Q: The target is a bacterial sugar-phosphate isomerase of the RpiB/LacA/LacB family.

Target sequence: MRVYLGADHQGFFLKNKVRDYLTKAGYQITDYSNEELDPDDDFPKYAKLAAKRVVDEKDDTDVAILVCGGGQGMCMAANRIKGVRAIVASSVEDATYGRNDNDANVLCLPARVLDREYNIPLWRDIVDAFMNTPFAGAERYIRRNRELDQLD

Starting binder sequence: LTLPELAYLTRKLSRAIQRAAVRKGDDSDSDDDDQTDGPDPELRRLYRRLAALKRASAAAFARRLAEHGQ

A: All structures and outcomes here are computed predictions, untested by experiment.

Q: What would you expect from A to V at position 51 of the binder?

A: Expect weaker binding, likely. A51, in helix 2, has no steady contact with the target, and the valine variant cannot be placed reliably, so the contacts leave the loss unexplained.

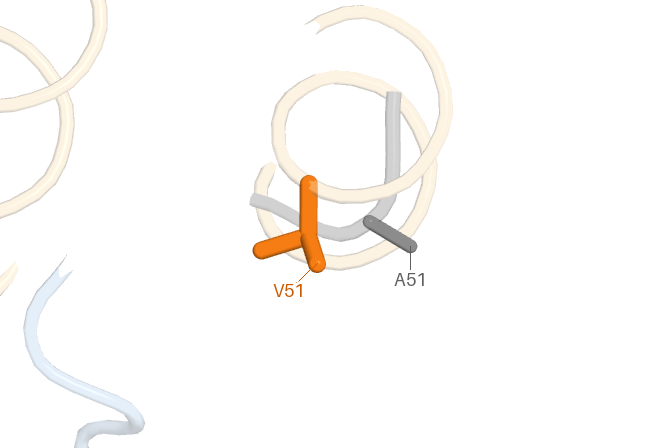
A to V at position 51, overlaid on the earlier pose, with the old side chain gray, the new one orange and no target residue (otherwise blue) close enough to draw. Here and below, any dashes link polar atoms that lie close in one sampled model; the text counts only contacts that most of the models share.

Q: What is your verdict on R to W at position 64: a help, a hindrance, or neither?

A: A predicted help, and this becomes the parent sequence, on which further replacements build. In helix 2, arginine hydrogen-bonds to target Y21 and forms a salt bridge with D128. Tryptophan instead lies against target Y21 and A25, suggesting this patch suits a broad nonpolar ring. Binder P4 and H68 also gain contact with target A25 and K24, respectively.

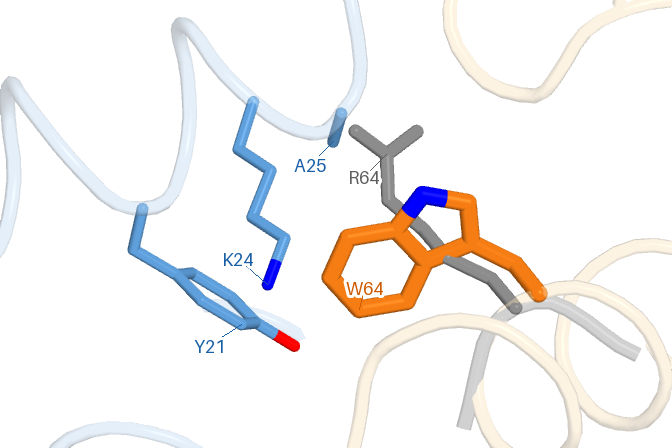
R to W at position 64, with target Y21, K24 and A25.

Q: Would R to T at position 11 be preferred over the parent sequence?

A: No, the parent is predicted to bind far better. From helix 1, R11 rests against target M1 and T61 and hydrogen-bonds to the backbone of F130 and M131. The variant has no dependable pose; threonine is probably too short to make those bonds.

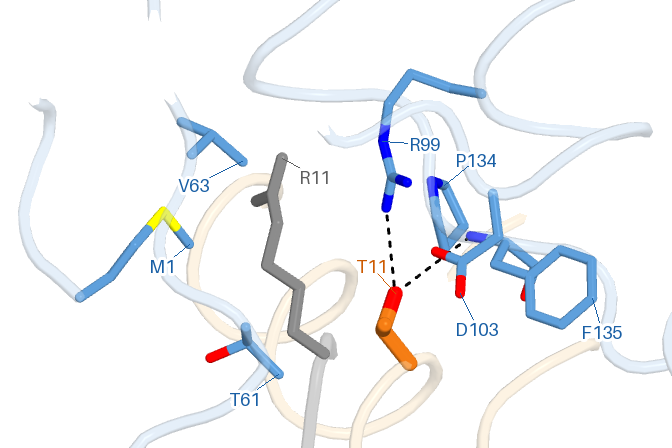
R to T at position 11, with target residues including M1, T61 and R99.

Q: What would you expect from G to H at position 38?

A: Expect stronger binding, probably, so it is carried forward. This loop glycine has no steady partner, whereas histidine hydrogen-bonds to target E139. The backbone of binder residues 30 to 32 also gains hydrogen bonds to target R140, although binder P4 and L50 lose some packing. The new side chain may help settle the loop against the target.

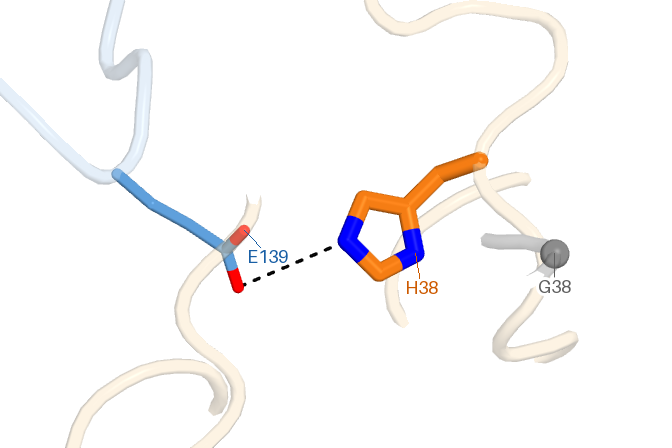
G to H at position 38, with target E139.

Q: Is W to E at position 64 a help, a hindrance, or neither?

A: A large hindrance, by prediction. Tryptophan covers target K24 and A25, while glutamate makes no lasting contact, and binder H68 loses target K24 too. A small, charged group seems a poor substitute for the ring's packing surface.

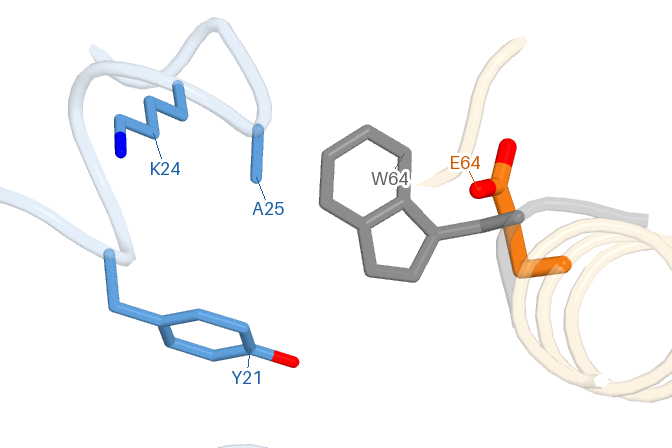
W to E at position 64, with target Y21, K24 and A25.

Q: Would S to W at position 30 be preferred over the parent sequence?

A: No; neither is predicted to bind better. Tryptophan only grazes target E139, and the loop's backbone bonds to target R140 disappear. Binder D31 gains a salt bridge to that arginine, and binder D26 a backbone bond to target R143, perhaps compensating.

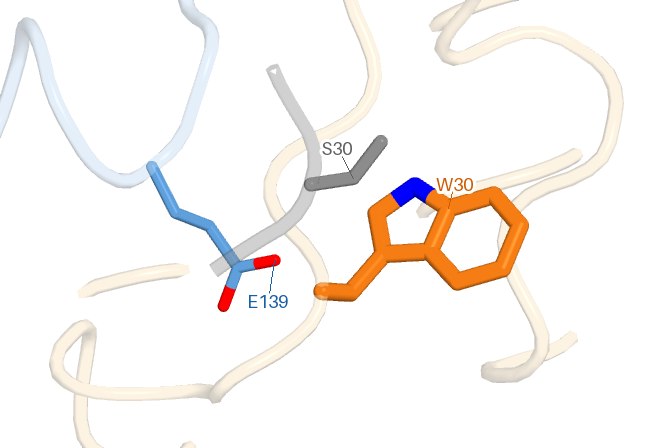
S to W at position 30, with target E139.

Q: What would you expect from L to M at position 3?

A: Expect weaker binding, likely. Both side chains, early in helix 1, only brush target Y27 and N132. Binder Q70 even gains a hydrogen bond to target R124, so the contacts do not explain the decline.

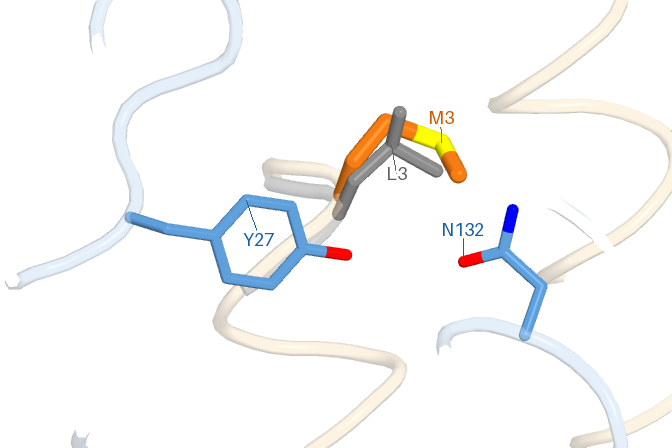
L to M at position 3, with target Y27 and N132.

Q: Does V to E at position 22 help, hinder, or neither?

A: Neither, really, in the prediction. This helix 1 valine sits against target R146. Glutamate just skims target I142 and R146, without the salt bridge its charge might suggest.

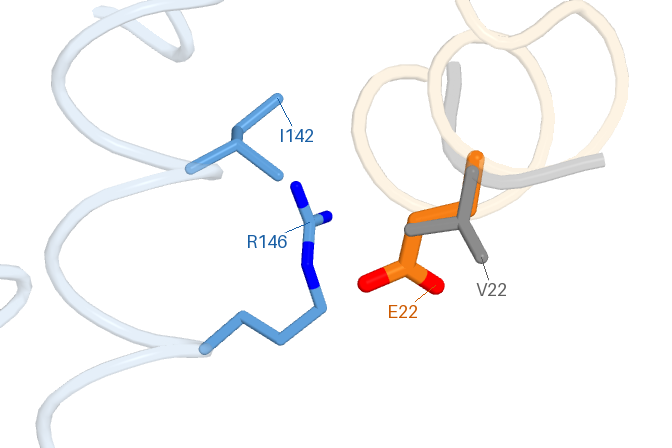
V to E at position 22, with target I142 and R146.

Q: Would K to Y at position 12 be preferred?

A: No; modelled binding is about equal. Lysine, in helix 1, forms a salt bridge with target D59 and touches T61. Tyrosine leans on target D59 instead, apparently an even exchange.

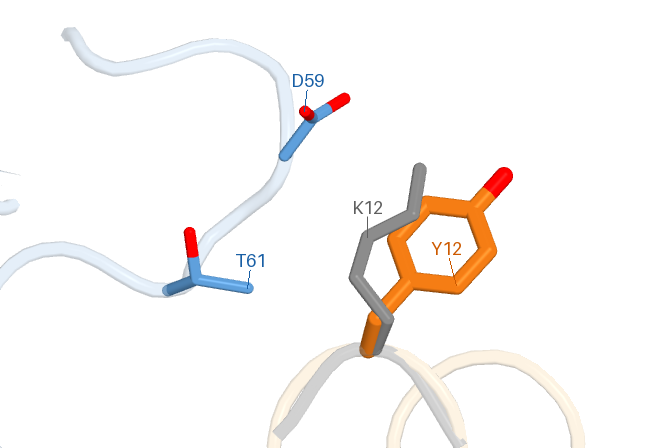
K to Y at position 12, with target D59 and T61.

Q: What would you expect from a round combining L to K at position 3, D to P at position 31, D to S at position 33 and Q to M at position 35?

A: Expect much weaker binding. Binder K3 gains bonds to target Y21 and D128, and binder M35 packs against target A138. However, binder residues 30 to 33 lose their bonds to target R140, position 33 also releases target N100 and Y141, and binder F61 leaves target D128. Loop disruption is plausible, but no single replacement can be blamed.

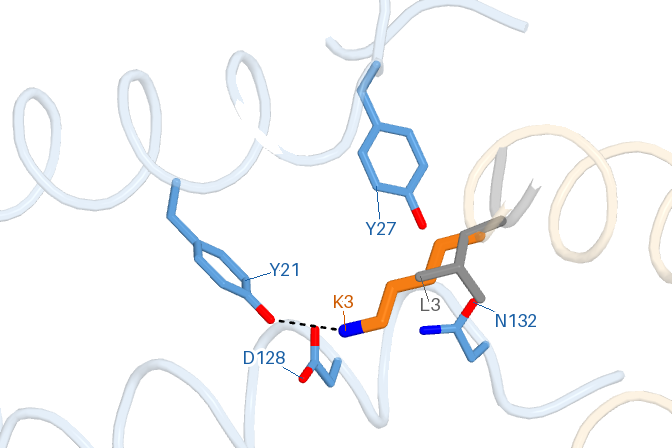
L to K at position 3, with target Y21, Y27, D128 and N132.

Q: What is your verdict on combining A to V at position 7, D to S at position 26, L to H at position 50 and S to L at position 57?

A: A predicted help, and all four enter the parent sequence. Binder positions 7 and 50 go from glancing contacts to closer ones: valine meets target M1, while histidine fits against target P134 and A136 and hydrogen-bonds to the F135 backbone. Binder S26 hydrogen-bonds to target E139, probably relieving the aspartate's charge repulsion. Binder L57 reaches target N132, where serine has no steady partner. The credit belongs to the set.

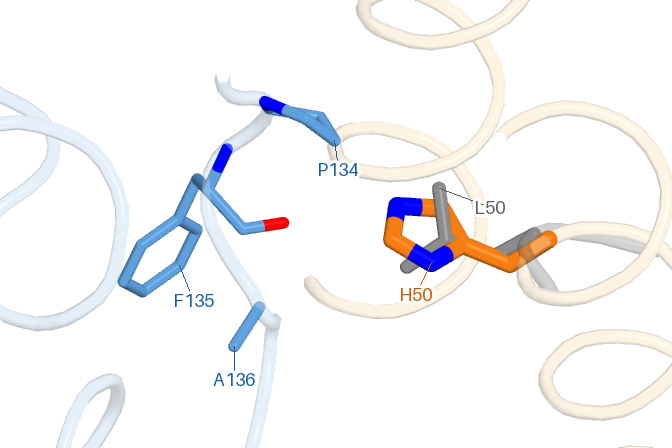
L to H at position 50, with target P134, F135 and A136.

Q: Would a variant with Y to R at position 8, K to L at position 54, L to R at position 57 and W to Y at position 64 be preferred?

A: No, the parent sequence is predicted to bind far better. Binder positions 8 and 54 keep their packing partners, with R8 adding a salt bridge to target D59. Binder R57 swaps packing on target N132 for a backbone hydrogen bond, and binder Y64 misses target K24. Binder T10, K12 and S14 also lose interactions with target P134, D60 and F135, respectively. These losses may outweigh the gains, though no replacement is isolated.

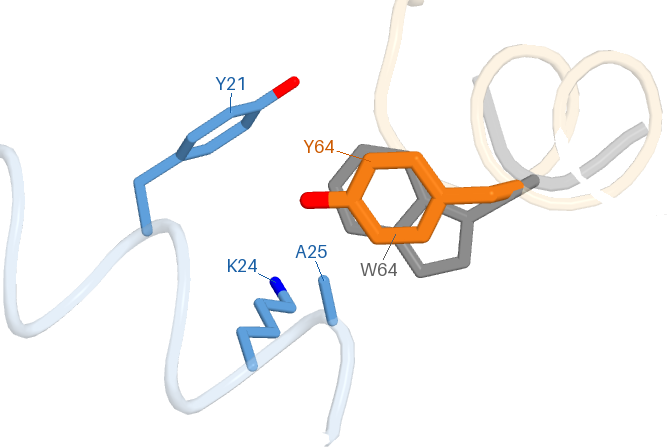
W to Y at position 64, with target Y21, K24 and A25.

Q: What would you expect from Q to L at position 18?

A: Expect roughly unchanged binding. Either helix 1 side chain rests on target I142, so the glutamine's polar tip seems dispensable.

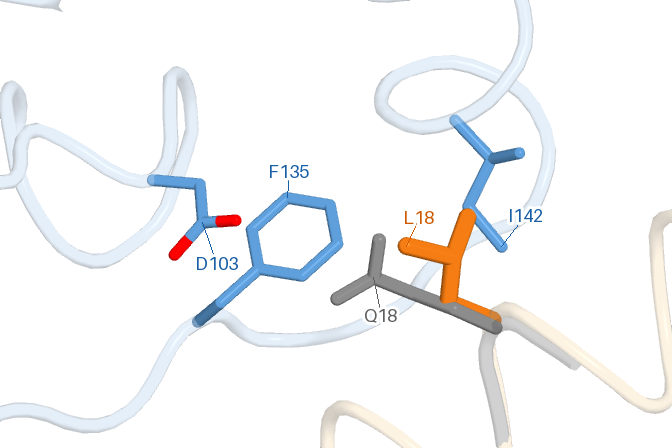
Q to L at position 18, with target D103, F135 and I142.

Q: Is R to H at position 19 a help, a hindrance, or neither?

A: Neither, as modelled. This helix 1 arginine hardly reaches target D60, so there is probably little to lose when histidine makes no steady contact.

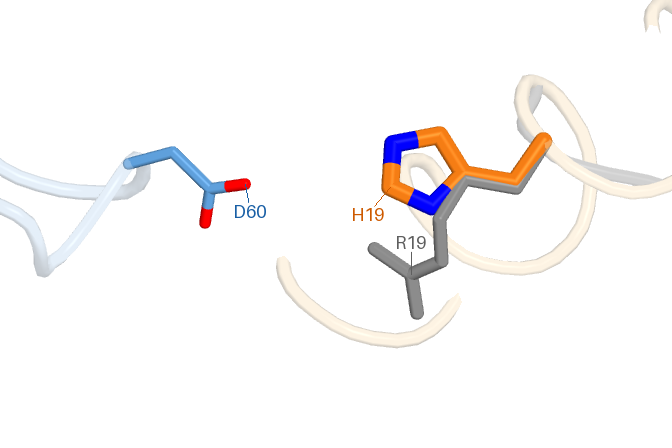
R to H at position 19, with target D60.

Q: Would D to E at position 31 be preferred?

A: No; neither is predicted to bind better. Glutamate keeps the loop's backbone bond to target R140 and adds a salt bridge there, which seemingly contributes little.

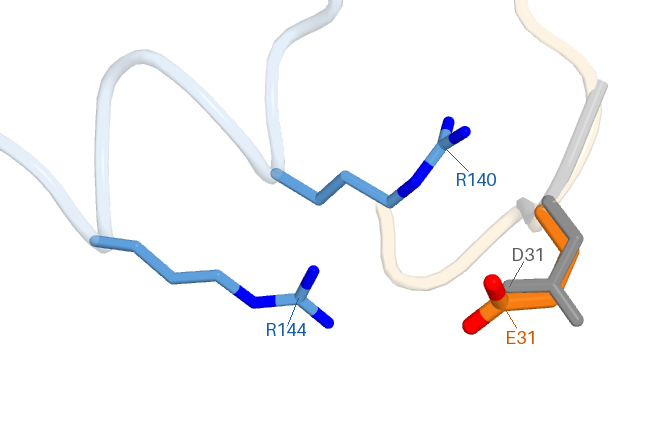
D to E at position 31, with target R140 and R144.

Q: What would you expect from D to Y at position 33?

A: Expect roughly unchanged binding. The loop aspartate hydrogen-bonds to target N100 and Y141 and pairs with R140, all of which tyrosine gives up. Removing a negative charge near target D101 may offset this, as may a new salt bridge from binder D31 to target R140.

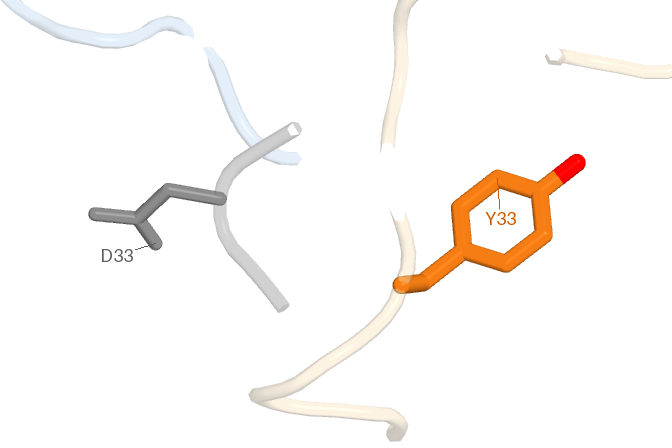
D to Y at position 33, with no target residue close enough to draw.

Q: What is your verdict on S to E at position 28?

A: Neither help nor hindrance is predicted. The loop's backbone hydrogen bond here moves from target R143 to E139, and the side chain seems to matter little.

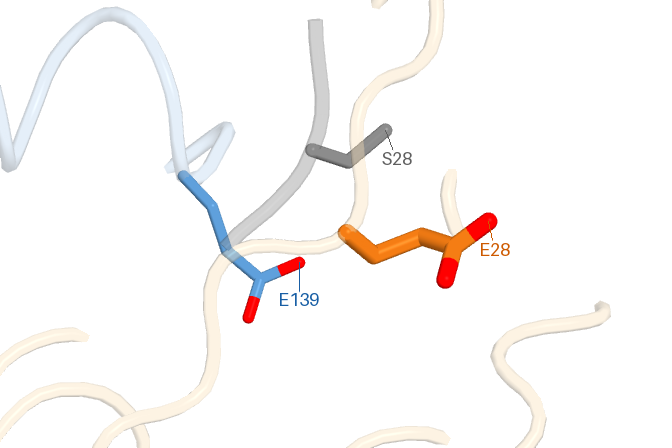
S to E at position 28, with target E139.

Q: Would D to E at position 33 be preferred over the parent sequence?

A: No; computed binding is about the same. The longer glutamate loses the aspartate's contacts despite sharing its charge, while binder Q35 engages target A138 and E139. Again, a loop neighbor may compensate.

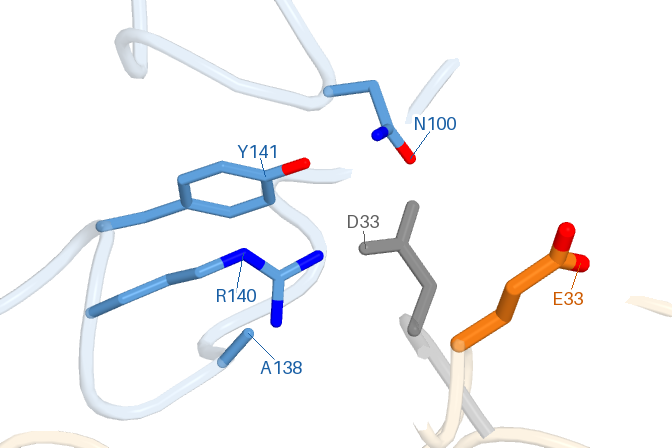
D to E at position 33, with target N100, A138, R140 and Y141.

Q: Which design comes out best overall?

A: The one from round 11, carrying V7, S26, H38, H50, L57 and W64. It is predicted to bind far better than the start, with a confidently modelled interface.

Its sequence: LTLPELVYLTRKLSRAIQRAAVRKGSDSDSDDDDQTDHPDPELRRLYRRHAALKRALAAAFARWLAEHGQ

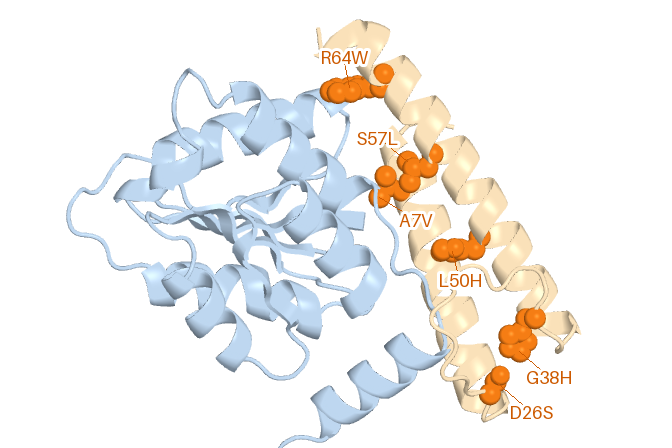
The whole final complex, with the target pale blue, the binder pale orange and side chains that differ from the start as orange spheres.

Q: What does this target want from a binder?

A: In helix 1, the predictions favor a long hydrogen-bond donor, arginine, at position 11, reaching the target backbone at F130 and M131. Nearby, binder V7 and Y8 cover target M1, and binder R15, never varied, pairs with target D60 and D103.

In helix 2, they favor tryptophan at position 64 against target Y21, K24 and A25. Binder H50 along target P134 to A136 and binder L57 against target N132 are favored as a set with binder V7 and S26. In the loop, hydrogen-bonding side chains at 26 and 38 suit target E139, while backbone groups and acidic side chains engage target R140 and R143.

The predictions argue against binder T11 and E64 especially, against V51 and M3, and against the combinations in rounds 10 and 12. The single replacements at binder positions 12, 18, 19, 22, 28, 30, 31 and 33 change little, and an extra salt bridge does not by itself promise better predicted binding.